# Side-chain swaps in a nanobody against a DRTGG domain

The surface this nanobody covers is mostly helical, with exposed methionines and a leucine among small polar residues, and acidic side chains in the adjoining loops. It belongs to a DRTGG domain-containing protein from a Spirochaetaceae bacterium. Every structure and binding outcome here comes from computation, and nothing has been measured.

Target: MTVEEIVKIVNGSIVTSTDISHNHAVSYGFASDLMSDVLTVTADQVLLITGLSNAQTVRTAMMSDIHVVLFGRNKKVTAEMRSLAEQNEIVLLSTAYSVFRAAGELYRAGLKPIF

Starting nanobody: QVQLVESGGGLVQAGDSLRLSCAASGRTSEDFAEGWFRQALGKEREFVAVIIPLLDFTYYTDSVKGRFTISRDNAKNTVYLQMNSLKPEDTAVYYCARGVIRRGFPFYEADKYDYWGQGTQVTVSS

Predicted complex (target, then binder):
């Protein structure tokens, strides 16, 4: 599943610069606001779906080698978050959907669970 | 450059407690994962616990969860491992380590850590 497919499915937007690579495909979804659980994820090609929009979330994604993060409920994505993500090959996405709706639509579209 | 020195090891009986200390010296602007690893005789070095202050995160290997507590004193630049209810299988050389936080850093993998202490022996007799 490509970034463009994710954005279409959740009626979302890319909030990081278009100058970074958007070629990170994902095969798995993980929806959590608990960053300690995210840090234990070892699978490749994971989309993180979360309502927790802050720099700590972006650093957590970096440490877990996650390249695509989707924020639910139009949570604000700050300039600090965008800069940190761009420096670390992370694409940040936003949607008006709740985390549950975004995860459900992506699951129905073929995104696989990790657990 | 960071230099790490462990202390607090020794010989104790099963059920006893020990507190290990890892004092760091040197200056750096980097953020670290600060971990404890152990190596029993004839075995590979294994992950015990980590603290990542930047993320307000602690994590423990299953065999020590609920018995060991990792903590940090920022003023002393020192990490502690409180070891309660010690068992003979906890017998090992305990090492503290620091890994620079970076993309893909697997905090449970010893070979990814950048700075190491010399180790302190913990021996738990039955």
């Amino acid at each position: 599943m490509t970034v463009e497919e994710i954005v279409k499915i959740v009626n979302g937007s890319i909030v990081t610069s278009t100058d970074i690579s958007h070629n990170h495909a994902v095969s798995y979804g993980f929806a959590s606001d608990l960053m300690s659980d995210v840090l234990t994820v070892t699978a490749d090609q994971v989309l993180l779906i979360t309502g927790l929009s802050n720099a700590q979330t972006v650093r957590t994604a970096m440490m877990s080698d996650i390249h695509v993060v989707l924020f639910g409920r139009n949570k604000k994505v700050t300039a600090e978050m965008r800069s940190l993500a761009e420096q670390n090959e992370i694409v940040l996405l936003s949607t008006a959907y709740s985390v549950f709706r975004a995860a459900g639509e992506l699951y129905r579209a073929g995104l696989k669970p990790i657990f | 450059q960071v230099q790490l020195v462990e202390s607090g090891g020794g010989l104790v009986q099963a059920g006893d407690s020990l507190r290990l200390s890892c004092a760091a010296s040197g200056r750096t602007s980097e953020d670290f994962a600060e971990g404890w690893f152990r190596q029993a005789l004839g075995k590979e070095r294994e992950f015990v616990a980590v603290i990542i202050p930047l993320l307000d995160f602690t994590y423990y290997t299953d065999s020590v969860k609920g018995r060991f507590t990792i903590s940090r004193d920022n003023a002393k630049n020192t990490v502690y491992l409180q070891m309660n209810s010690l068992k003979p299988e906890d017998t090992a050389v305990y090492y503290c380590a620091r890994g620079v936080i970076r993309r893909g850093f697997p905090f449970y993998e010893a070979d990814k850590y950048d700075y190491w202490g010399q180790g302190t022996q913990v021996t738990v007799s039955s």

Numbering is sequential along each chain, not by an antibody scheme. At the start, the binder's CDR2 lies across target Ser36, Leu39, Thr40, Gln56, Arg59 and Met63. CDR3 hydrogen-bonds to the backbone of target Met62 and Met63, and its Arg103 reaches target Asp65 and Glu89. Each design is built on the best design so far and compared with it.

## Design 1

The binder's Phe32 goes to Tyr, Leu55 to Ile and Pro106 to Lys, and predicted affinity increases. In CDR2, Leu55 lay against target Leu39 and made a backbone hydrogen bond to Gln56, whereas Ile55 rests on target Gln56 and Arg59. Tyr32 stays off the interface, and Lys106 only grazes target Val41. Elsewhere, binder Phe107 gains target Thr40, Tyr59 moves from Thr40 to Ser36, and Ile52 loses Met63. The branched isoleucine may fit the helix better, though no swap is isolated. All three carry forward.

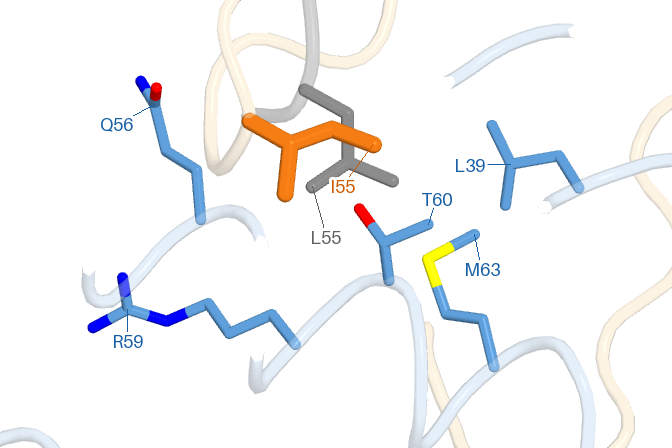
Leu55 to Ile near target Leu39, Gln56, Arg59 and Met63, with the old side chain gray, the new one orange and target residues blue. Throughout, dashed lines are the polar contacts of just the one model drawn; the discussion ignores those that don't recur across predictions.

## Design 2

With Leu54 to Ser, Ile55 to Asn and Tyr108 to His, the binder is predicted to bind far more weakly, and the model cannot place it reliably. The two CDR2 residues had covered target Arg59 and Gln56, while Tyr108 met target Thr40. Polar replacements probably give up useful nonpolar contact, including with the arginine's hydrocarbon stem. None is kept.

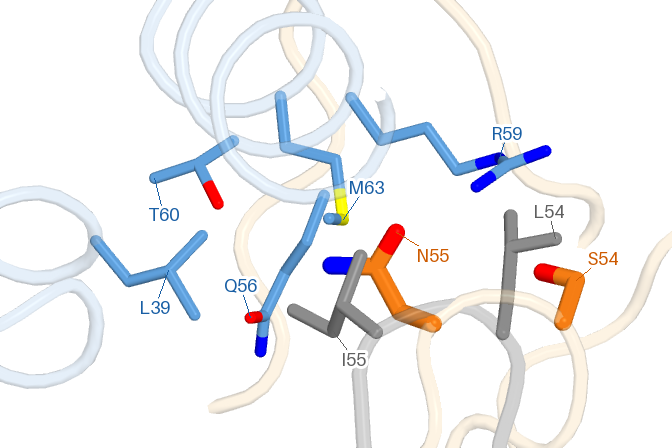
Ile55 to Asn and Leu54 to Ser, with target Leu39, Gln56, Arg59 and Met63.

## Design 3

Leu54 to Ile, Arg102 to Ile and Phe105 to Trp reduce predicted binding. Ile54 still meets target Arg59, and Ile102 brushes target Met62 and Met63 as the arginine did. Trp105 keeps the backbone hydrogen bond to Met63 and also leans on that residue. Binder Arg103 gains contact with target Asn88, while Tyr59 loses target Ser36. These small changes do not clearly explain the decline, and the swaps are dropped.

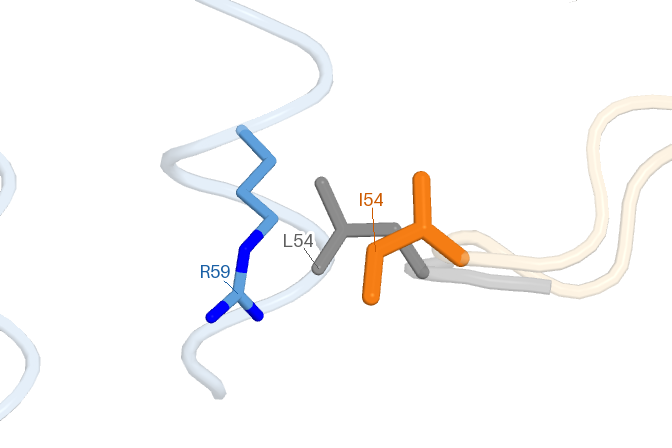
Leu54 to Ile beside target Arg59.

## Design 4

Swapping Asp56 to Ser, Arg102 to Ser and Phe105 to Glu sharply lowers predicted affinity. No dependable binding arrangement emerges. Asp56 and Arg102 had touched the target only lightly, but Phe105 bonded to target Met63 through its backbone. Glutamate could make that bond too, so the trouble may be its charge beside a nonpolar patch. The best design so far stands.

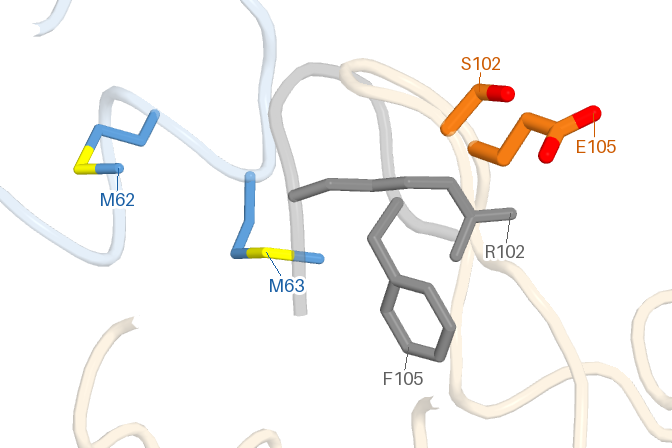
Phe105 to Glu and Arg102 to Ser, near target Met62 and Met63.

## Design 5

This design combines Leu54 to Phe, Ala110 to Pro and Asp111 to Glu. Predicted binding is greatly reduced, and the binder's position becomes uncertain. Only Leu54 had a steady contact, with target Arg59. A ring might crowd that spot, or proline might bend CDR3 from outside the interface. All three are discarded.

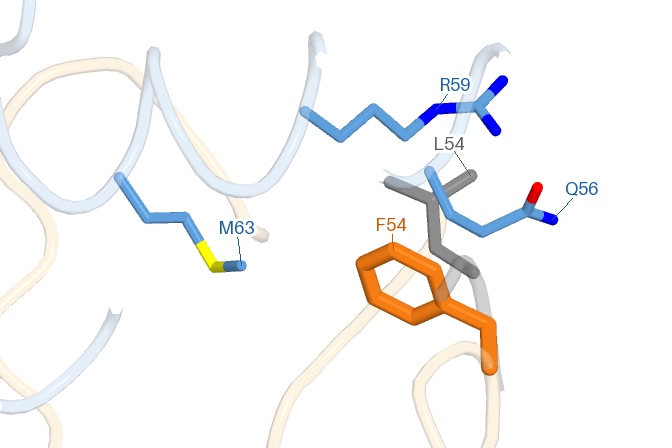
Leu54 to Phe among target Gln56, Arg59 and Met63.

## Design 6

After Ser29 to Phe, Ile55 to Leu and Lys106 to Asp, predicted affinity decreases steeply. The binder shifts, and Leu55 merely skims target Met35, Leu39, Gln56 and Thr60, where isoleucine sat against Gln56 and Arg59. Asp106 meets target Thr40, and Phe29 has no steady contact. Despite new contacts elsewhere, binder Phe57 loses target Leu39, Tyr59 loses Ser36 and Arg103 loses Met62. The starting design also had Leu55, so leucine alone seems an unlikely explanation. Ile55 and Lys106 stay, as does Ser29.

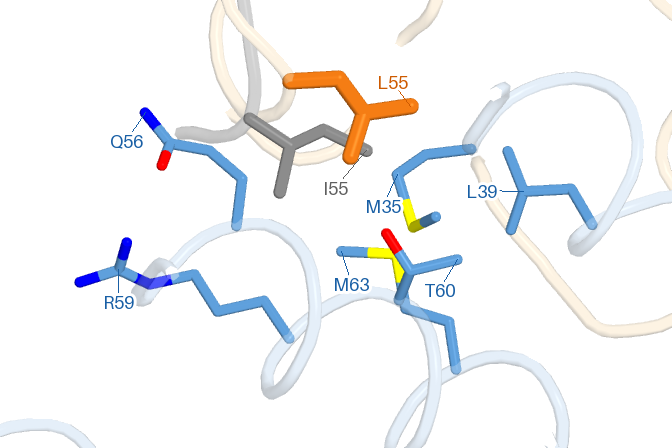
Ile55 to Leu, with target Met35, Leu39, Gln56, Arg59 and Thr60.

## Design 7

In CDR3, Arg103 to Val, Gly104 to Asn and Phe105 to Leu give a binder predicted to bind much more weakly. Its placement is unresolved. Arg103 had formed a salt bridge with target Asp65 and a hydrogen bond to the backbone of target Asn88, and valine's side chain can supply neither. Replacing glycine may also strain the backbone that bonded to target Met62 and Met63. The swaps are set aside.

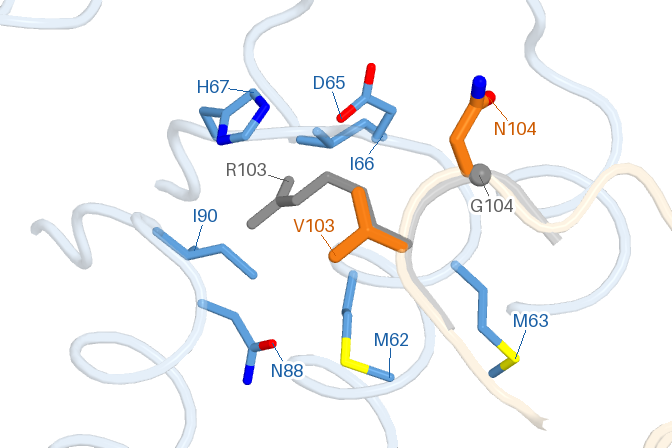
Arg103 to Val and Gly104 to Asn, facing target Met62, Met63, Asp65 and Asn88.

## Design 8

Phe57 goes to Met, Tyr59 to Leu and Tyr108 to Trp, and predicted binding is greatly improved. Met57 keeps the phenylalanine's contacts with target Ser36 and Leu39 and adds Met35. Leu59 stays against target Ser36. Trp108 spans target Thr40 and Thr42, where tyrosine met only Thr40, and binder Ile52 regains target Met63. Flexible aliphatic chains plausibly follow the helix more closely than rings, while the broad indole covers more of the threonines. The swaps share the credit, and this becomes the best design so far.

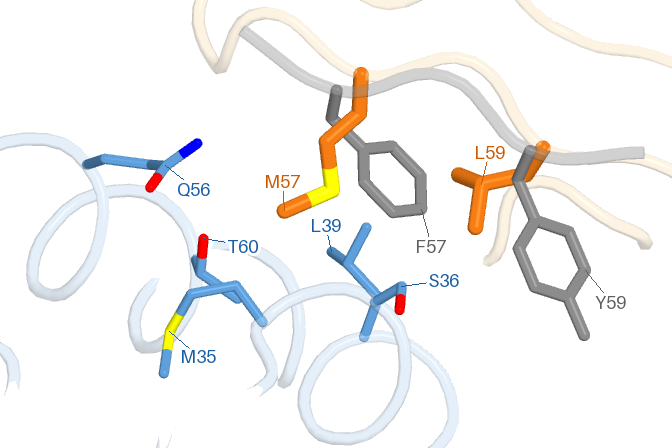
Phe57 to Met and Tyr59 to Leu, along target Met35, Ser36 and Leu39.

## Design 9

Predicted affinity falls a long way with Ile52 to Leu, Lys106 to Ser and Phe107 to Val. The model settles on no trustworthy complex. Ile52 had rested on target Met63 and Phe107 on target Thr40, while Lys106 only brushed target Thr42. Reshaping one nonpolar contact and shrinking another may loosen both loops. Nothing carries forward.

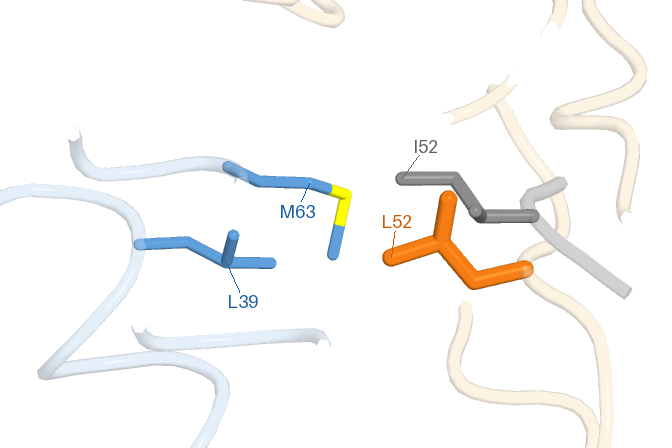
Ile52 to Leu near target Leu39 and Met63.

## Design 10

Met57 to Ile, Leu59 to Tyr and Trp108 to Tyr leave predicted binding much reduced. Ile57 reaches the same target residues as methionine: Met35, Ser36 and Leu39. Tyr59, however, trades target Ser36 for Thr40, and Tyr108 only skims target Leu39 and Thr42 in place of tryptophan's hold on both threonines. This suggests that Leu59, Trp108 or both contributed to the gain in design 8, though isoleucine may also fit less well. Met57, Leu59 and Trp108 are retained.

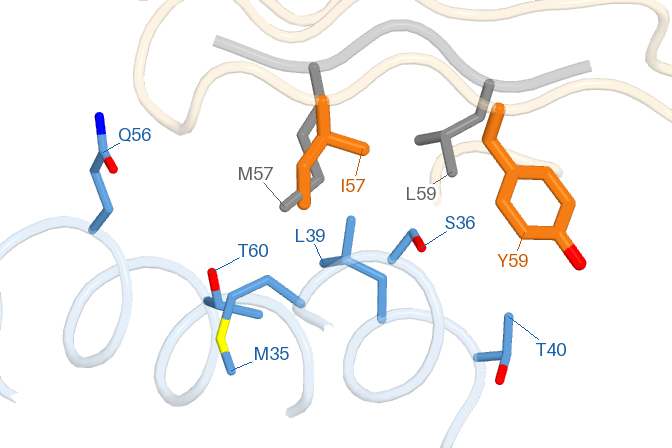
Met57 to Ile and Leu59 to Tyr, with target Met35, Ser36, Leu39 and Thr40.

## Design 11

The swaps are Leu59 to Arg, Arg102 to Trp and Phe107 to Tyr. The result is predicted to bind far more weakly and cannot be positioned with confidence. Leu59 had covered target Ser36 and Phe107 target Thr40, so an added charge or hydroxyl there may be costly to bury. Tryptophan also adds bulk where Arg102 just grazed target Met62 and Met63. None is adopted.

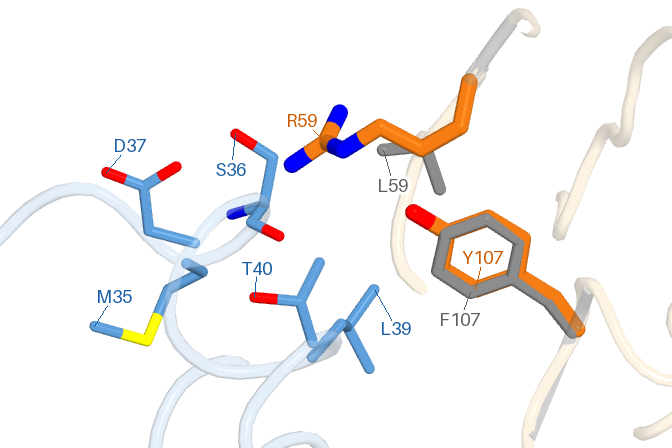
Leu59 to Arg and Phe107 to Tyr, with the variant laid onto the earlier design's pose beside target Ser36, Asp37 and Thr40.

## Design 12

With Leu54 to Pro, Ile101 to Leu and Phe105 to Val, predicted affinity decreases markedly. The modelled complex is too uncertain to read. Ile101 and Phe105 had both pressed against target Met63, and the new shapes may enclose it less well. Proline could also distort CDR2 where Leu54 met target Arg59. The best design so far is unchanged.

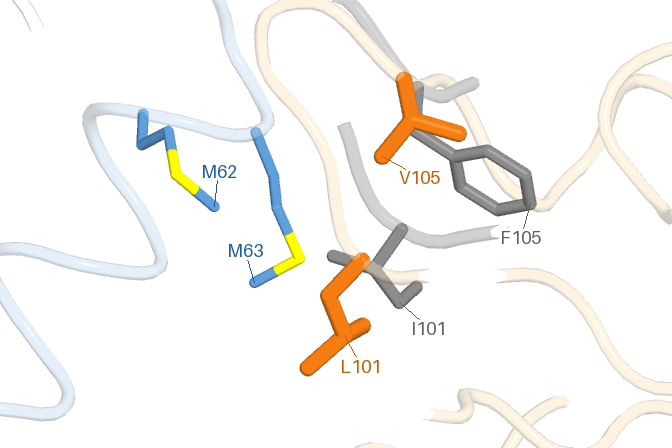
Phe105 to Val and Ile101 to Leu, beside target Met62 and Met63.

## Design 13

Met57 to Phe, Ile101 to Phe and Trp108 to Tyr cause a large drop in predicted binding. No reliable placement is found. Two swaps restore earlier residues, probably giving up Met57's reach to target Met35 and Trp108's coverage of target Thr42. The untried element is the ring at binder position 101, which may be too bulky against target Met63. These swaps are left behind.

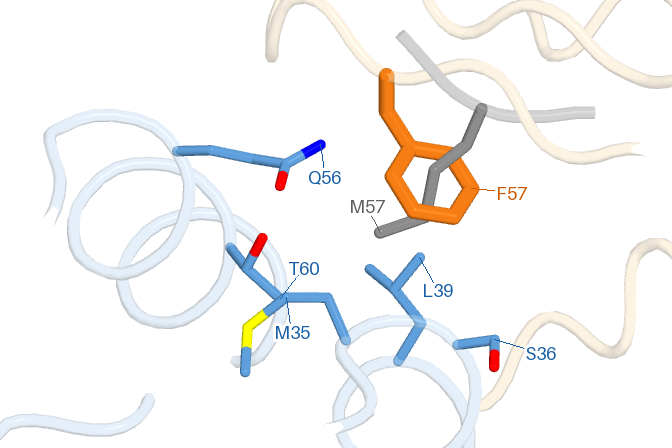
Met57 to Phe near target Met35, Ser36 and Leu39.

## Design 14

Changing Leu59 to Asn, Arg103 to His and Phe105 to Tyr yields much lower predicted affinity. Where the binder sits is unclear. Histidine is shorter than arginine and mostly neutral, so it probably cannot maintain the salt bridge to target Asp65. The other swaps put polar groups where nonpolar side chains met target Ser36 and Met63. All are dropped.

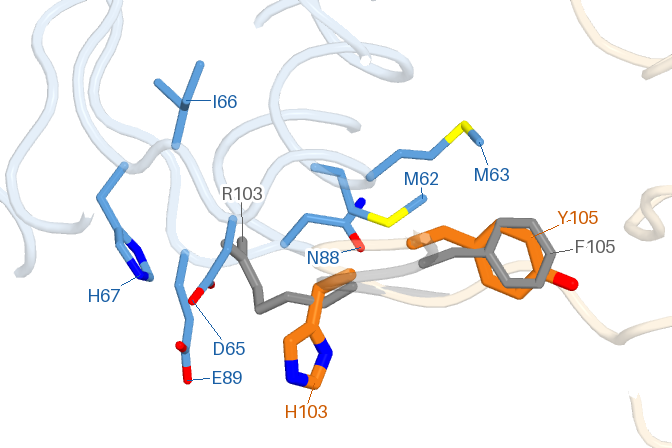
Arg103 to His and Phe105 to Tyr, with the variant laid onto the earlier design's pose near target Met63, Asp65, His67 and Asn88.

## Design 15

Carrying Arg103 to Lys, Lys106 to Ser and Trp108 to Gln, the nanobody is predicted to bind far more weakly. It moves on the target. Lys103 forms salt bridges with target Asp44 and Asp65, but lacks arginine's contacts with Met62, His67 and the Asn88 backbone. Ser106 grazes target Thr40, and Gln108 makes no steady contact. CDR3 finds new backbone bonds to target Leu39 and Val41, while binder Ile52 loses target Met63 and Ile55 loses Leu39 and Gln56. Keeping the charge at 103 apparently cannot hold the original position in this combination, which is not kept.

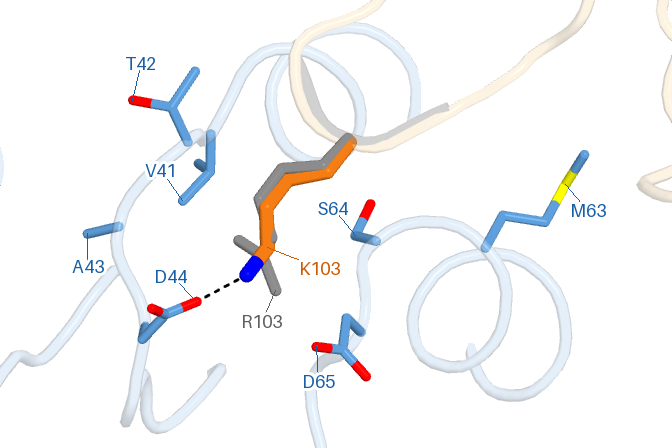
Arg103 to Lys, with the old binder laid onto the new pose near target Thr42, Asp44 and Asp65.

## Design 16

Arg103 to Leu, Gly104 to Gln and Phe105 to Pro reduce predicted binding severely. The model gives no credible arrangement. Leucine cannot pair with target Asp65, glutamine adds bulk where glycine approached target Met62 and Met63, and proline has no backbone NH to donate. Together they probably dismantle this stretch's hydrogen bonding. None is carried forward.

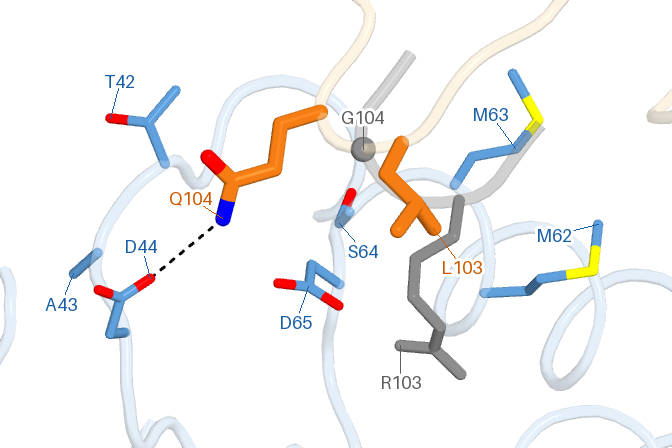
Arg103 to Leu and Gly104 to Gln, with target Asp44, Met62, Met63 and Asp65.

## The best design overall

Design 8 is the best, and is predicted to bind much more tightly than the starting nanobody. It carries Tyr32, Ile55 and Lys106 from design 1, plus Met57, Leu59 and Trp108. Confidence in its modelled interface is moderate.

Final nanobody: QVQLVESGGGLVQAGDSLRLSCAASGRTSEDYAEGWFRQALGKEREFVAVIIPLIDMTLYTDSVKGRFTISRDNAKNTVYLQMNSLKPEDTAVYYCARGVIRRGFKFWEADKYDYWGQGTQVTVSS

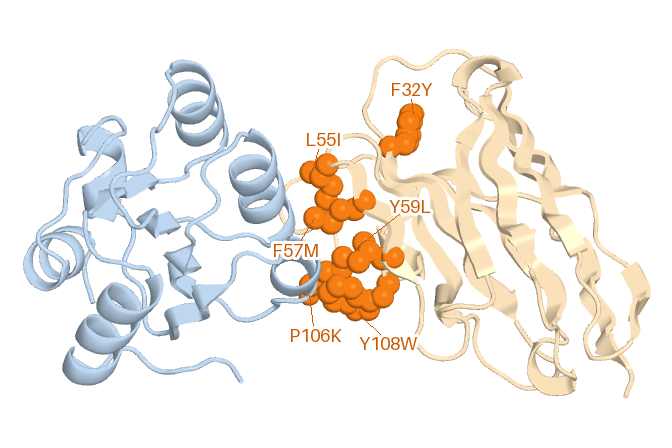
The whole final complex, with the target pale blue, the binder pale orange and side chains that differ from the start as orange spheres.

## What this target wants from a binder

Because swaps always came in groups, preferences at single positions are inferences. In CDR2, the predictions favor aliphatic side chains: Leu54 against target Arg59, Ile55 across target Leu39, Gln56, Arg59 and Met63, Met57 along target Met35, Ser36 and Leu39, and Leu59 over target Ser36.

They also favor surrounding target Met63 with binder Ile52, Ile101 and Phe105, and keeping Gly104 and Phe105 placed for backbone hydrogen bonds to the target's Met62–Met63 stretch. Binder position 103 appears to need arginine, which pairs with target Asp65 while reaching Met62, His67 and the Asn88 backbone. Broad aromatic faces suit the target's threonines, with Phe107 on Thr40 and Trp108 across Thr40 and Thr42.

The predictions argue against polar or charged replacements at these nonpolar contacts, smaller side chains at binder positions 107 and 108, and disturbing the Arg103–Gly104–Phe105 stretch. Even conservative swaps often appeared in designs with weaker predicted binding, so shape seems to matter here as much as chemical class.